Substitutions in a nanobody directed at FlaF

The starting design is a 113-residue nanobody that lies against a largely helical face of FlaF, a flagellar biosynthesis regulator from Rhodobacterales. All structures and binding outcomes here are computed, and none has been measured.

Target sequence: MNAQLKARNAYSAASATVSTPKSFEYKVIAHVTQQIIEAAKKGSKGFPALVAAVDKNRKLWRILEADLLSPENELPDSAKENLVYLAEFTRQHTTKIIRKEAGVQPILEINTAILRGLRGGAT

Starting nanobody: DVQLQASGGGSVQAGGSLRLSCVASQNISSFSALGWYRQVPGSQRERVALIFDDKPFYAGSVEGRFTISRDNAKNSIYLQMNNLKPEDSAVYYCRASSSGGYWGQGTQVTVSS

Predicted structure:
């Protein structure tokens, strides 16, 4: 299942339904994404920092999932389903990264796709 | 179970200030995120401020006017609200998150013009 496609679909549905000029979520996601990028640039020497950064990202996605999927949230059901999928994929993939069984690129692609959409441009 | 008690709401004139407090029943340093949310009747509860990774984050509508902080020794989370506007009137809720989230009871803030 293509995590990048799921991210684009979730954001596209959200953007069509909710017009948000500035996003709290953009700032928080950008913060964690930057930490992952910086840790990954250090290669093997940066692995402890990478573990910390991807664990923060997993925690962030848990918070976002809980808030975006509240009963009061008016997102389309398809957007909610995509967000649940991305949160679960992130959780599972983070475990693989920590076990040195996978790289960070899928997580970065998810976060980058969400950030692009939150800036008000879907591509 | 974690108990959160919010206080400090009240009525204030536009341009005024209020400081909200939220006391937790356990050590707040153990949570991944600490935050304040608000809700106007008939609307969705919205995020106002969050401490995550020891950094504050704010909704655009309150940035520069509100300050979230914490005091780990007092197990307390604060929201200093300056230059209040009538559109800031709402019930404010504190939240502490880790693997799950805990909510405080709300405290009413009313800003009159």
């Amino acid at each position: 299942m293509n995590a990048q496609l799921k991210a684009r679909n979730a954001y596209s549905a959200a953007s069509a339904t909710v017009s948000t000029p500035k996003s709290f979520e953009y700032k928080v996601i950008a913060h964690v994404t930057q930490q992952i990028i910086e840790a990954a640039k250090k290669g093997s020497k940066g692995f402890p920092a990478l573990v910390a950064a991807v664990d923060k990202n997993r925690k962030l996605w848990r918070i976002l999932e809980a808030d975006l999927l509240s009963p009061e949230n008016e997102l389309p059901d398809s957007a909610k389903e995509n967000l649940v999928y991305l949160a679960e994929f992130t959780r599972q993939h983070t475990t693989k990264i920590i076990r040195k069984e996978a790289g960070v690129q899928p997580i970065l692609e998810i976060n980058t796709a969400i950030l692009r959409g939150l800036r008000g441009g879907a591509t | 179970d974690v108990q959160l008690q919010a206080s400090g709401g009240g009525s204030v004139q536009a341009g005024g200030s209020l400081r909200l407090s939220c006391v937790a029943s356990q050590n707040i340093s153990s949570f991944s995120a600490l935050g304040w949310y608000r809700q106007v009747p008939g609307s969705q509860r919205e995020r106002v401020a969050l401490i995550f990774d020891d950094k504050p984050f704010y909704a655009g509508s309150v940035e520069g006017r509100f300050t979230i902080s914490r005091d780990n020794a007092k197990n307390s989370i604060y929201l200093q609200m300056n230059n209040l506007k009538p559109e800031d009137s709402a019930v404010y809720y504190c939240r502490a998150s880790s693997s799950g989230g805990y909510w405080g009871q709300g405290t009413q803030v009313t800003v009159s013009s």

Numbering is sequential along each chain and follows no antibody scheme. In the binder's CDR2, Leu50, Phe52 and Phe57 cover a hydrophobic patch formed by target Phe24, Val28, Val32, Leu60 and Ile63, while Asp53 makes polar contacts at its edge. Binder Tyr37, Arg47 and Arg95 converge on target Asp67, and binder Glu63 pairs with target Lys27. Each candidate is made from, and compared with, the template, meaning the best design so far.

1. L50K+K55N+S99F changes binder residues that contact target Phe24 and His31 and graze Arg62, respectively. The candidate is predicted to bind far worse, and no reliable pose emerges. A charge against Phe24 may be costly, but the three effects cannot be separated.

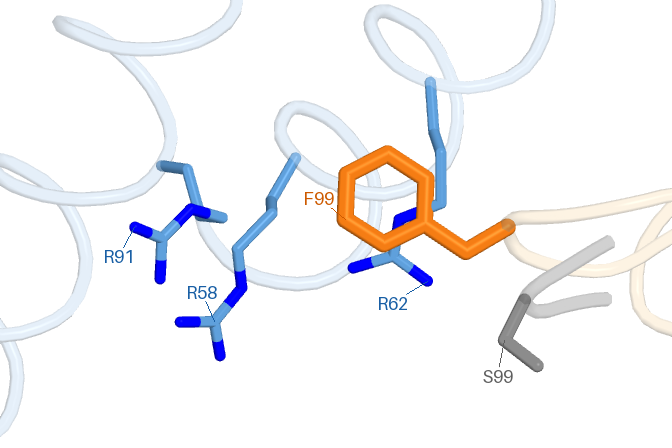
S99F is overlaid on the earlier design's pose near target Arg58, Arg62 and Arg91, with the old side chain gray, the new one orange and target residues blue. The close-ups each come from a single predicted structure, whose polar contacts are dashed; some don't hold up in repeat predictions, and the text doesn't count them.

2. In F52R+K55R+A59G, the outgoing Phe52 rests against target Val32, Lys56, Leu60 and Ile63, Lys55 meets His31, and Ala59 skims Phe24. The set is predicted to impair binding severely, leaving the binder's placement uncertain. Arginine plausibly suits neither the hydrophobic site nor the nearby target lysines.

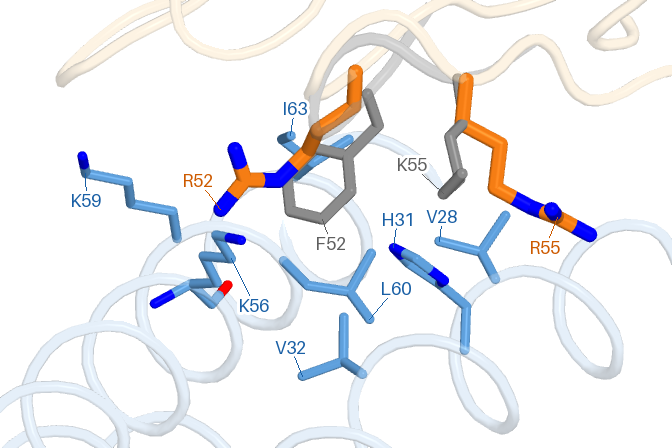
F52R+K55R is overlaid on the earlier design's pose near target His31, Lys56, Leu60 and Ile63.

3. L50F+F52Y+D53E alters the same hydrophobic contacts of Leu50 and Phe52, plus Asp53, which hydrogen-bonds to target His31 and Gln35 and forms a salt bridge with Lys56. Predicted binding is much worse, with no dependable pose. Each change is conservative but adds bulk, which may crowd a close fit.

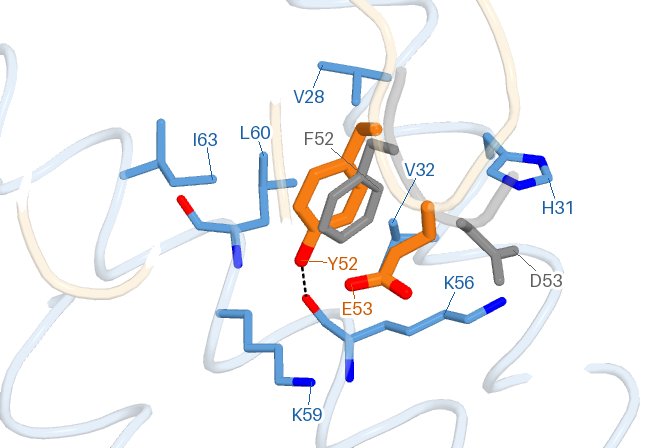
F52Y+D53E is shown with target His31, Val32, Lys56 and Leu60.

4. S32W replaces a CDR1 serine that touches target Lys59. It is predicted to improve binding and becomes the template. Trp32 spans target Lys59, Arg62 and Ile63, and the binder's Ser99 gains a backbone hydrogen bond to Arg62. The broad ring probably covers enough nonpolar surface to outweigh lost contacts from binder Ala33 to target Ile63 and binder Gln44 to target Asn73.

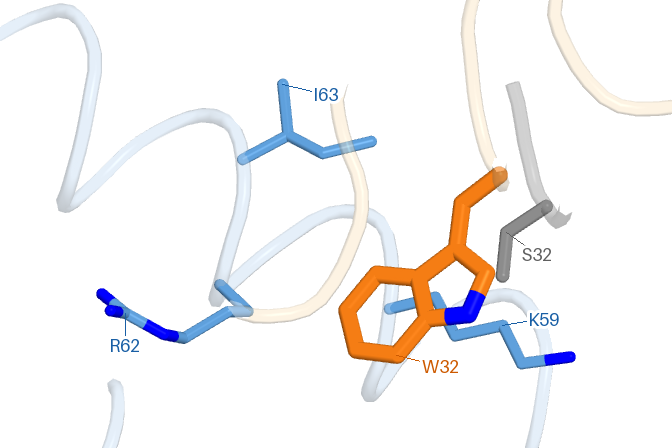
S32W is shown with target Lys59, Arg62 and Ile63.

5. W32N+D53L+S99D changes that tryptophan, the polar contacts of Asp53, and the serine bonded to target Arg62. The candidate is predicted to bind far worse. Asp99 adds a salt bridge to Arg62, but Asn32 reaches only target Lys59, and Leu53 cannot keep the hydrogen bonds or the Lys56 salt bridge. These losses likely dominate.

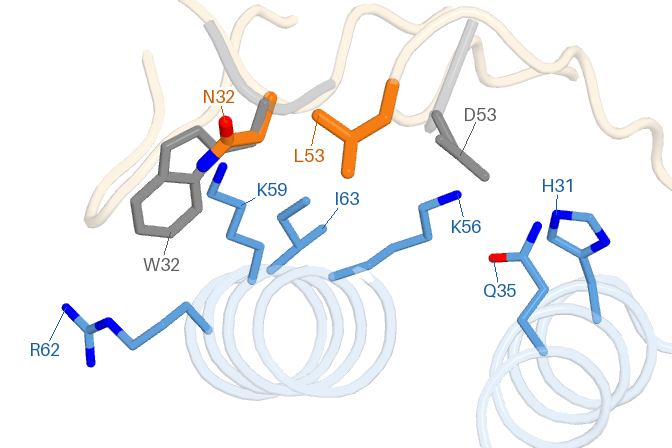
D53L+W32N is shown with target His31, Gln35, Lys56, Lys59 and Arg62.

6. W32D+D53E+S98E again changes Trp32 and Asp53, along with a serine at the fringe of target Arg62. A large loss of binding is predicted. Asp32 pairs with Arg62 but leaves target Ile63, Glu98 stays peripheral, and Ser99 loses its backbone bond. Glu53 keeps its charge yet lacks the aspartate's polar bonds, suggesting that length matters there.

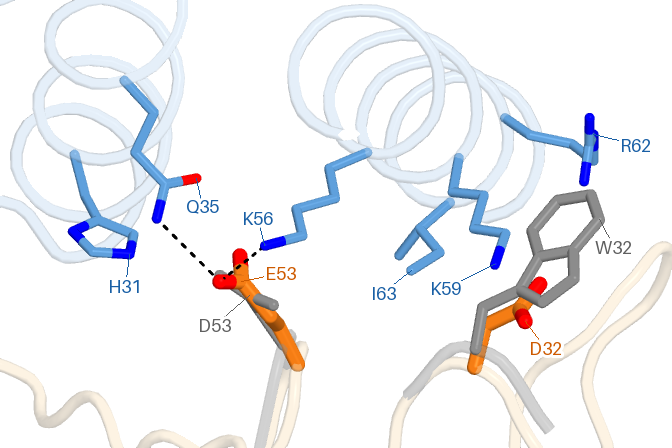
D53E+W32D is shown with target His31, Gln35, Lys56, Arg62 and Ile63.

7. L50V+F52Y+S99N acts on the leucine against target Phe24, the phenylalanine in the hydrophobic patch, and the serine bonded to Arg62. This combination is predicted to impair binding greatly. Val50 and Asn99 keep their partners, while Tyr52 hydrogen-bonds to the target backbone at Lys56 and Leu60 and loses Val28. Its hydroxyl may displace the ring, though no substitution is isolated.

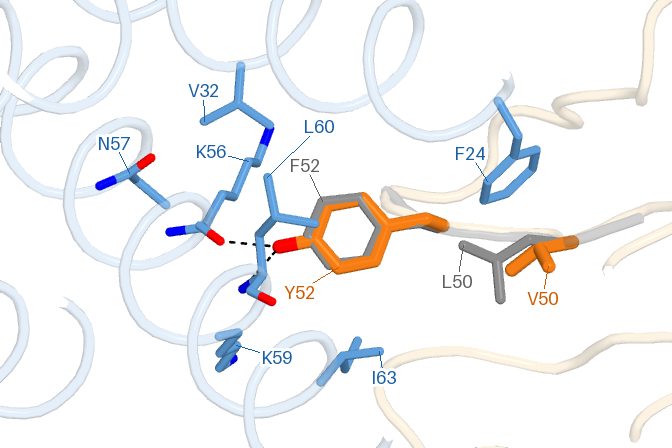
F52Y+L50V is shown with target Phe24, Lys56, Leu60 and Ile63.

8. S99E replaces the CDR3 serine whose backbone bonds to target Arg62. The candidate is predicted to bind better and is carried forward. Glu99 retains that bond and adds a salt bridge to the same arginine, so charge pairing is the likely source of the gain.

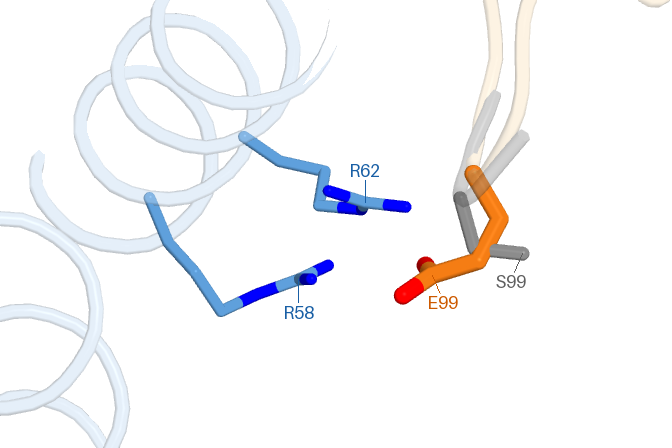
S99E is shown with target Arg58 and Arg62.

9. W32L+K55Y+E99A changes the tryptophan, the lysine against target His31, and the newly added glutamate. Binding is predicted to be far worse. Tyr55 still meets His31, but Leu32 and Ala99 all but release target Arg62, a probable cause. The binder also loses the hydrogen bond from Tyr37 to target Asp67 and the contact from Phe52 to target Lys56.

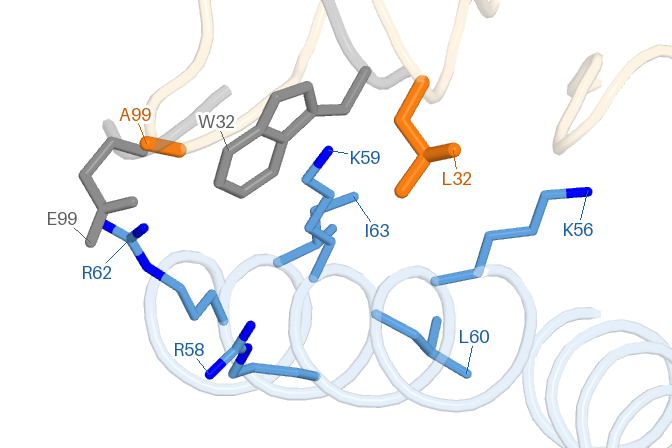
W32L+E99A is shown with target Arg58, Lys59, Arg62 and Ile63.

10. F57L replaces a ring that lies across target Phe24, Lys27, Val28 and His31. It is predicted to impair binding. Leu57 keeps only Phe24 and Val28, so it appears to have suitable chemistry but too little surface.

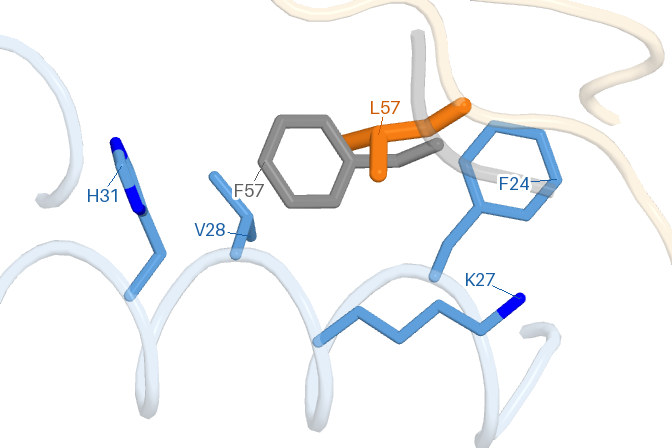
F57L is shown with target Phe24, Lys27, Val28 and His31.

11. A33S+L50F+F52V changes an alanine that now just brushes target Ile63, together with Leu50 and Phe52 on the hydrophobic patch. The candidate is predicted to bind much worse and has no settled pose. Valine may leave a cavity that a larger residue at 50 cannot fill.

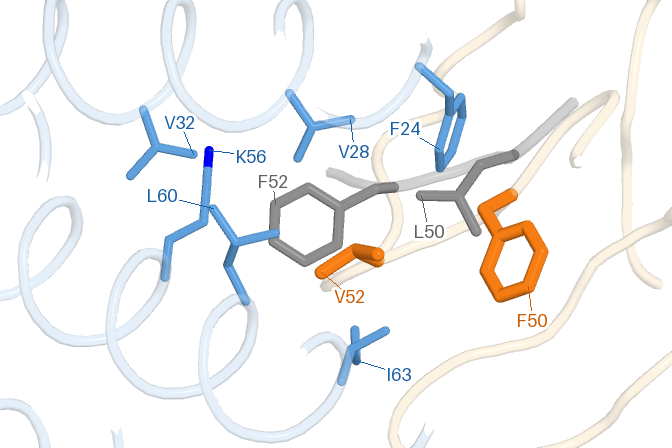
F52V+L50F is shown with target Phe24, Val28, Val32, Leu60 and Ile63.

12. F57D exchanges the ring spanning target Phe24 to His31 for a short acid. The substitution is predicted to impair binding severely. Asp57 touches Phe24 and forms a salt bridge with Lys27, but loses Val28 and His31. The ion pair apparently cannot repay the loss of hydrophobic cover.

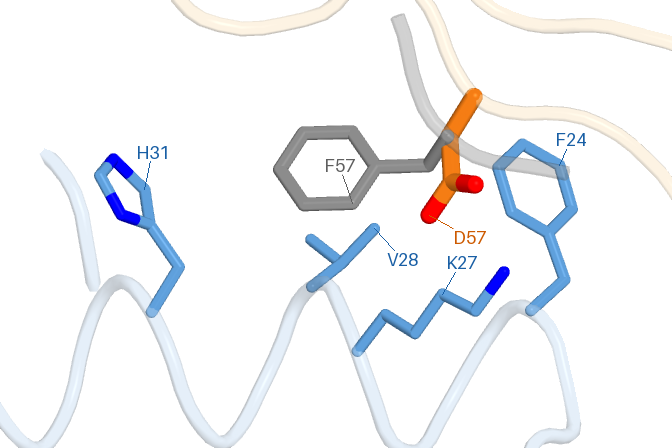
F57D is shown with target Phe24, Lys27, Val28 and His31.

13. F57M puts a flexible, nonpolar chain in place of the same ring. Worse binding is predicted. Like leucine, Met57 reaches only target Phe24 and Val28, which suggests that length is no substitute for a broad, flat face.

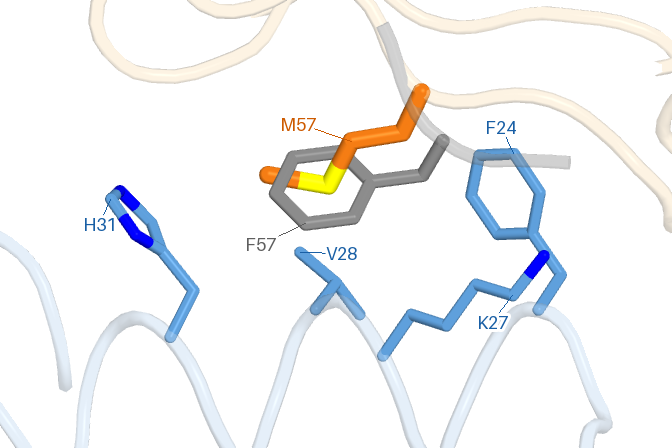
F57M is shown with target Phe24, Lys27, Val28 and His31.

14. F52D+D53H+F57I replaces both CDR2 rings on the hydrophobic patch and the aspartate paired with target Lys56. The candidate is predicted to bind far worse, and the complex cannot be modelled with confidence. Disturbing so much of the central interface probably leaves little to hold the binder in place.

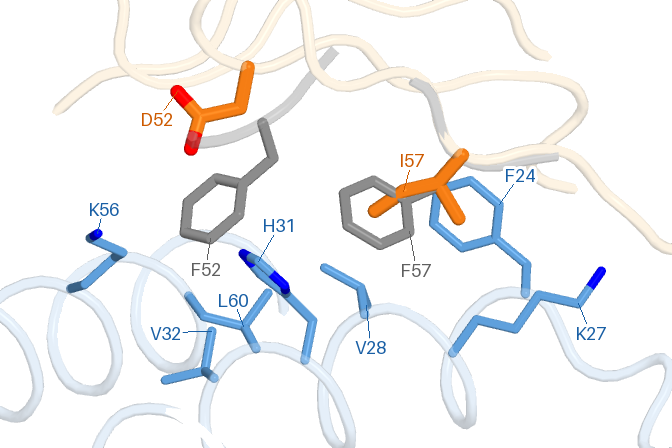
F57I+F52D is overlaid on the earlier design's pose near target Phe24, Val28, His31, Lys56 and Leu60.

15. F57P substitutes proline for the ring over target Phe24, Lys27, Val28 and His31. It is predicted to impair binding greatly. Pro57 makes no persistent target contact, and binder Tyr58 moves onto Phe24 and Val28. Binder Tyr58 and Glu63 lose their bonds to Lys27, and Lys55 leaves His31, consistent with a distorted backbone or shifted pose.

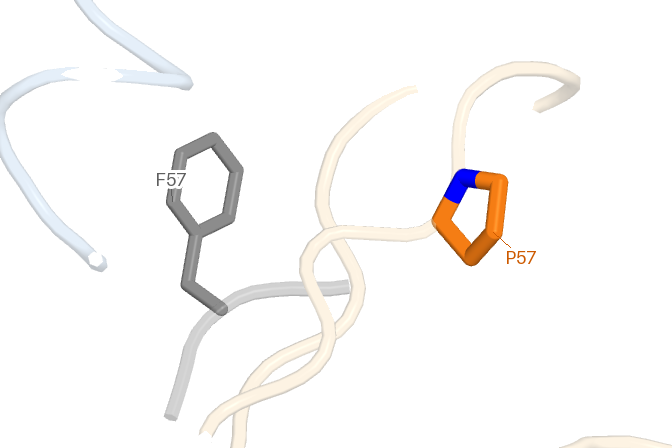
F57P is shown with the old binder overlaid on the new pose and no target residue close enough to draw.

16. W32N+D53L+S97Y changes the tryptophan beside target Arg62, the aspartate paired with Lys56, and a serine touching Ile63. The prediction is for much worse binding. Tyr97 keeps Ile63 and adds a hydrogen bond to target Asp67, but Asn32 and Leu53 shed the same contacts as in candidate 5. That shared pair is the likely cause.

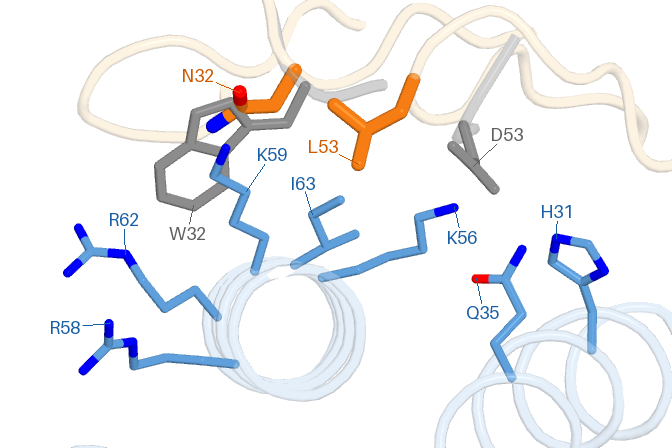
D53L+W32N is shown with target His31, Gln35, Lys56, Arg62 and Ile63.

17. F57K replaces the ring beside target Lys27 and His31 with a long, basic chain. The candidate is predicted to bind far worse. Lys57 still touches target Phe24, Lys27 and Val28, but His31 is lost, as is the backbone bond from binder Tyr58 to Lys27. A positive charge on this hydrophobic surface, next to another lysine, is probably unfavorable.

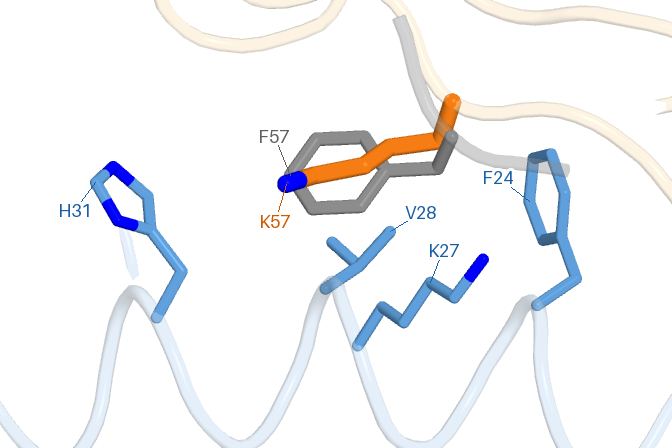
F57K is shown with target Phe24, Lys27, Val28 and His31.

18. F57W+A59G+R95K changes the same ring, an alanine skimming target Phe24 and Lys27, and the arginine paired with Asp67. The set is predicted to improve binding, and all three substitutions enter the template. Trp57 keeps every phenylalanine contact, Gly59 grazes only Phe24, and Lys95 preserves the salt bridge. A larger ring may cover the site better, but the nearly unchanged contacts do not explain the gain or assign it to one substitution.

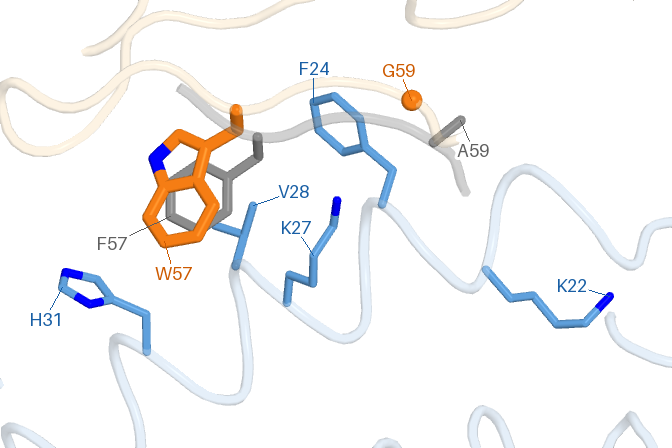
F57W+A59G is shown with target Lys22, Phe24, Lys27, Val28 and His31.

19. W32D alone replaces the ring over target Lys59, Arg62 and Ile63. It is predicted to impair binding, so the template stands. Asp32 forms salt bridges with Lys59 and Arg62 but leaves Ile63, as does binder Ser97. Binder Glu99 loses its backbone bond to Arg62 and a salt bridge to target Arg58. Nonpolar cover seems more valuable here than extra ion pairs.

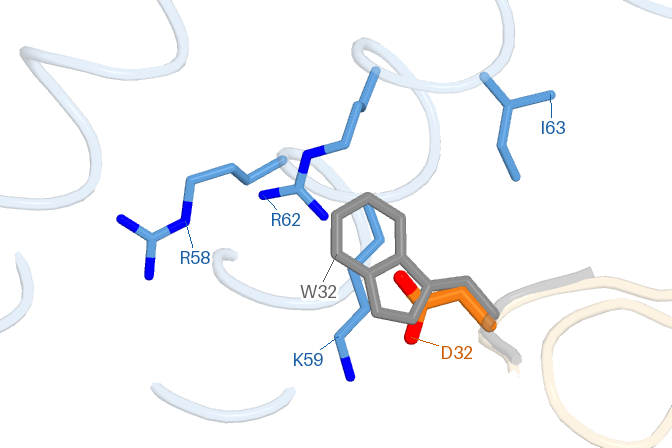
W32D is shown with target Arg58, Lys59, Arg62 and Ile63.

The best design overall is candidate 18, which carries S32W+F57W+A59G+R95K+S99E. It is predicted to bind far better than the starting design, and its interface is modelled with confidence.

Final nanobody: DVQLQASGGGSVQAGGSLRLSCVASQNISSFWALGWYRQVPGSQRERVALIFDDKPWYGGSVEGRFTISRDNAKNSIYLQMNNLKPEDSAVYYCKASSEGGYWGQGTQVTVSS

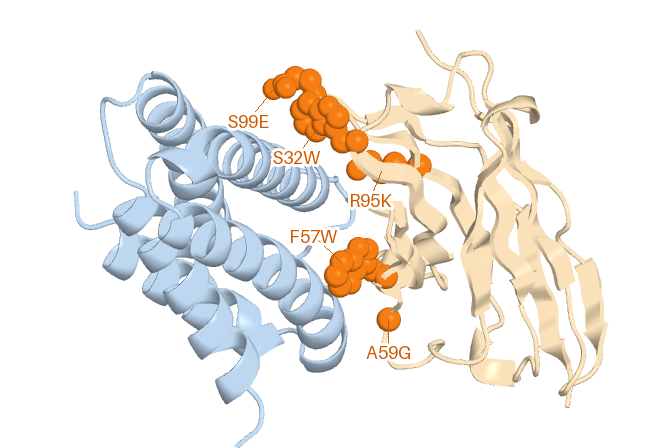
The final complex is shown with the target pale blue, the binder pale orange and the side chains that differ from the start as orange spheres.

For this target, the predictions favor aromatic cover of the hydrophobic patch, with charge pairing around its rim. Binder position 57 calls for phenylalanine or tryptophan across target Phe24, Lys27, Val28 and His31, and position 32 for tryptophan across Lys59, Arg62 and Ile63. Binder Leu50, Phe52 and Asp53 are best retained, since every candidate altering them is predicted to bind far worse, although none was changed alone.

At the rim, the predictions favor glutamate at binder position 99, near target Arg58 and Arg62. The final model also keeps binder Tyr37, Arg47 and a basic residue at 95 around target Asp67, and binder Glu63 beside target Lys27. The changes to avoid are trading the rings at 32 or 57 for smaller or charged side chains, even when a salt bridge results, and placing proline at 57.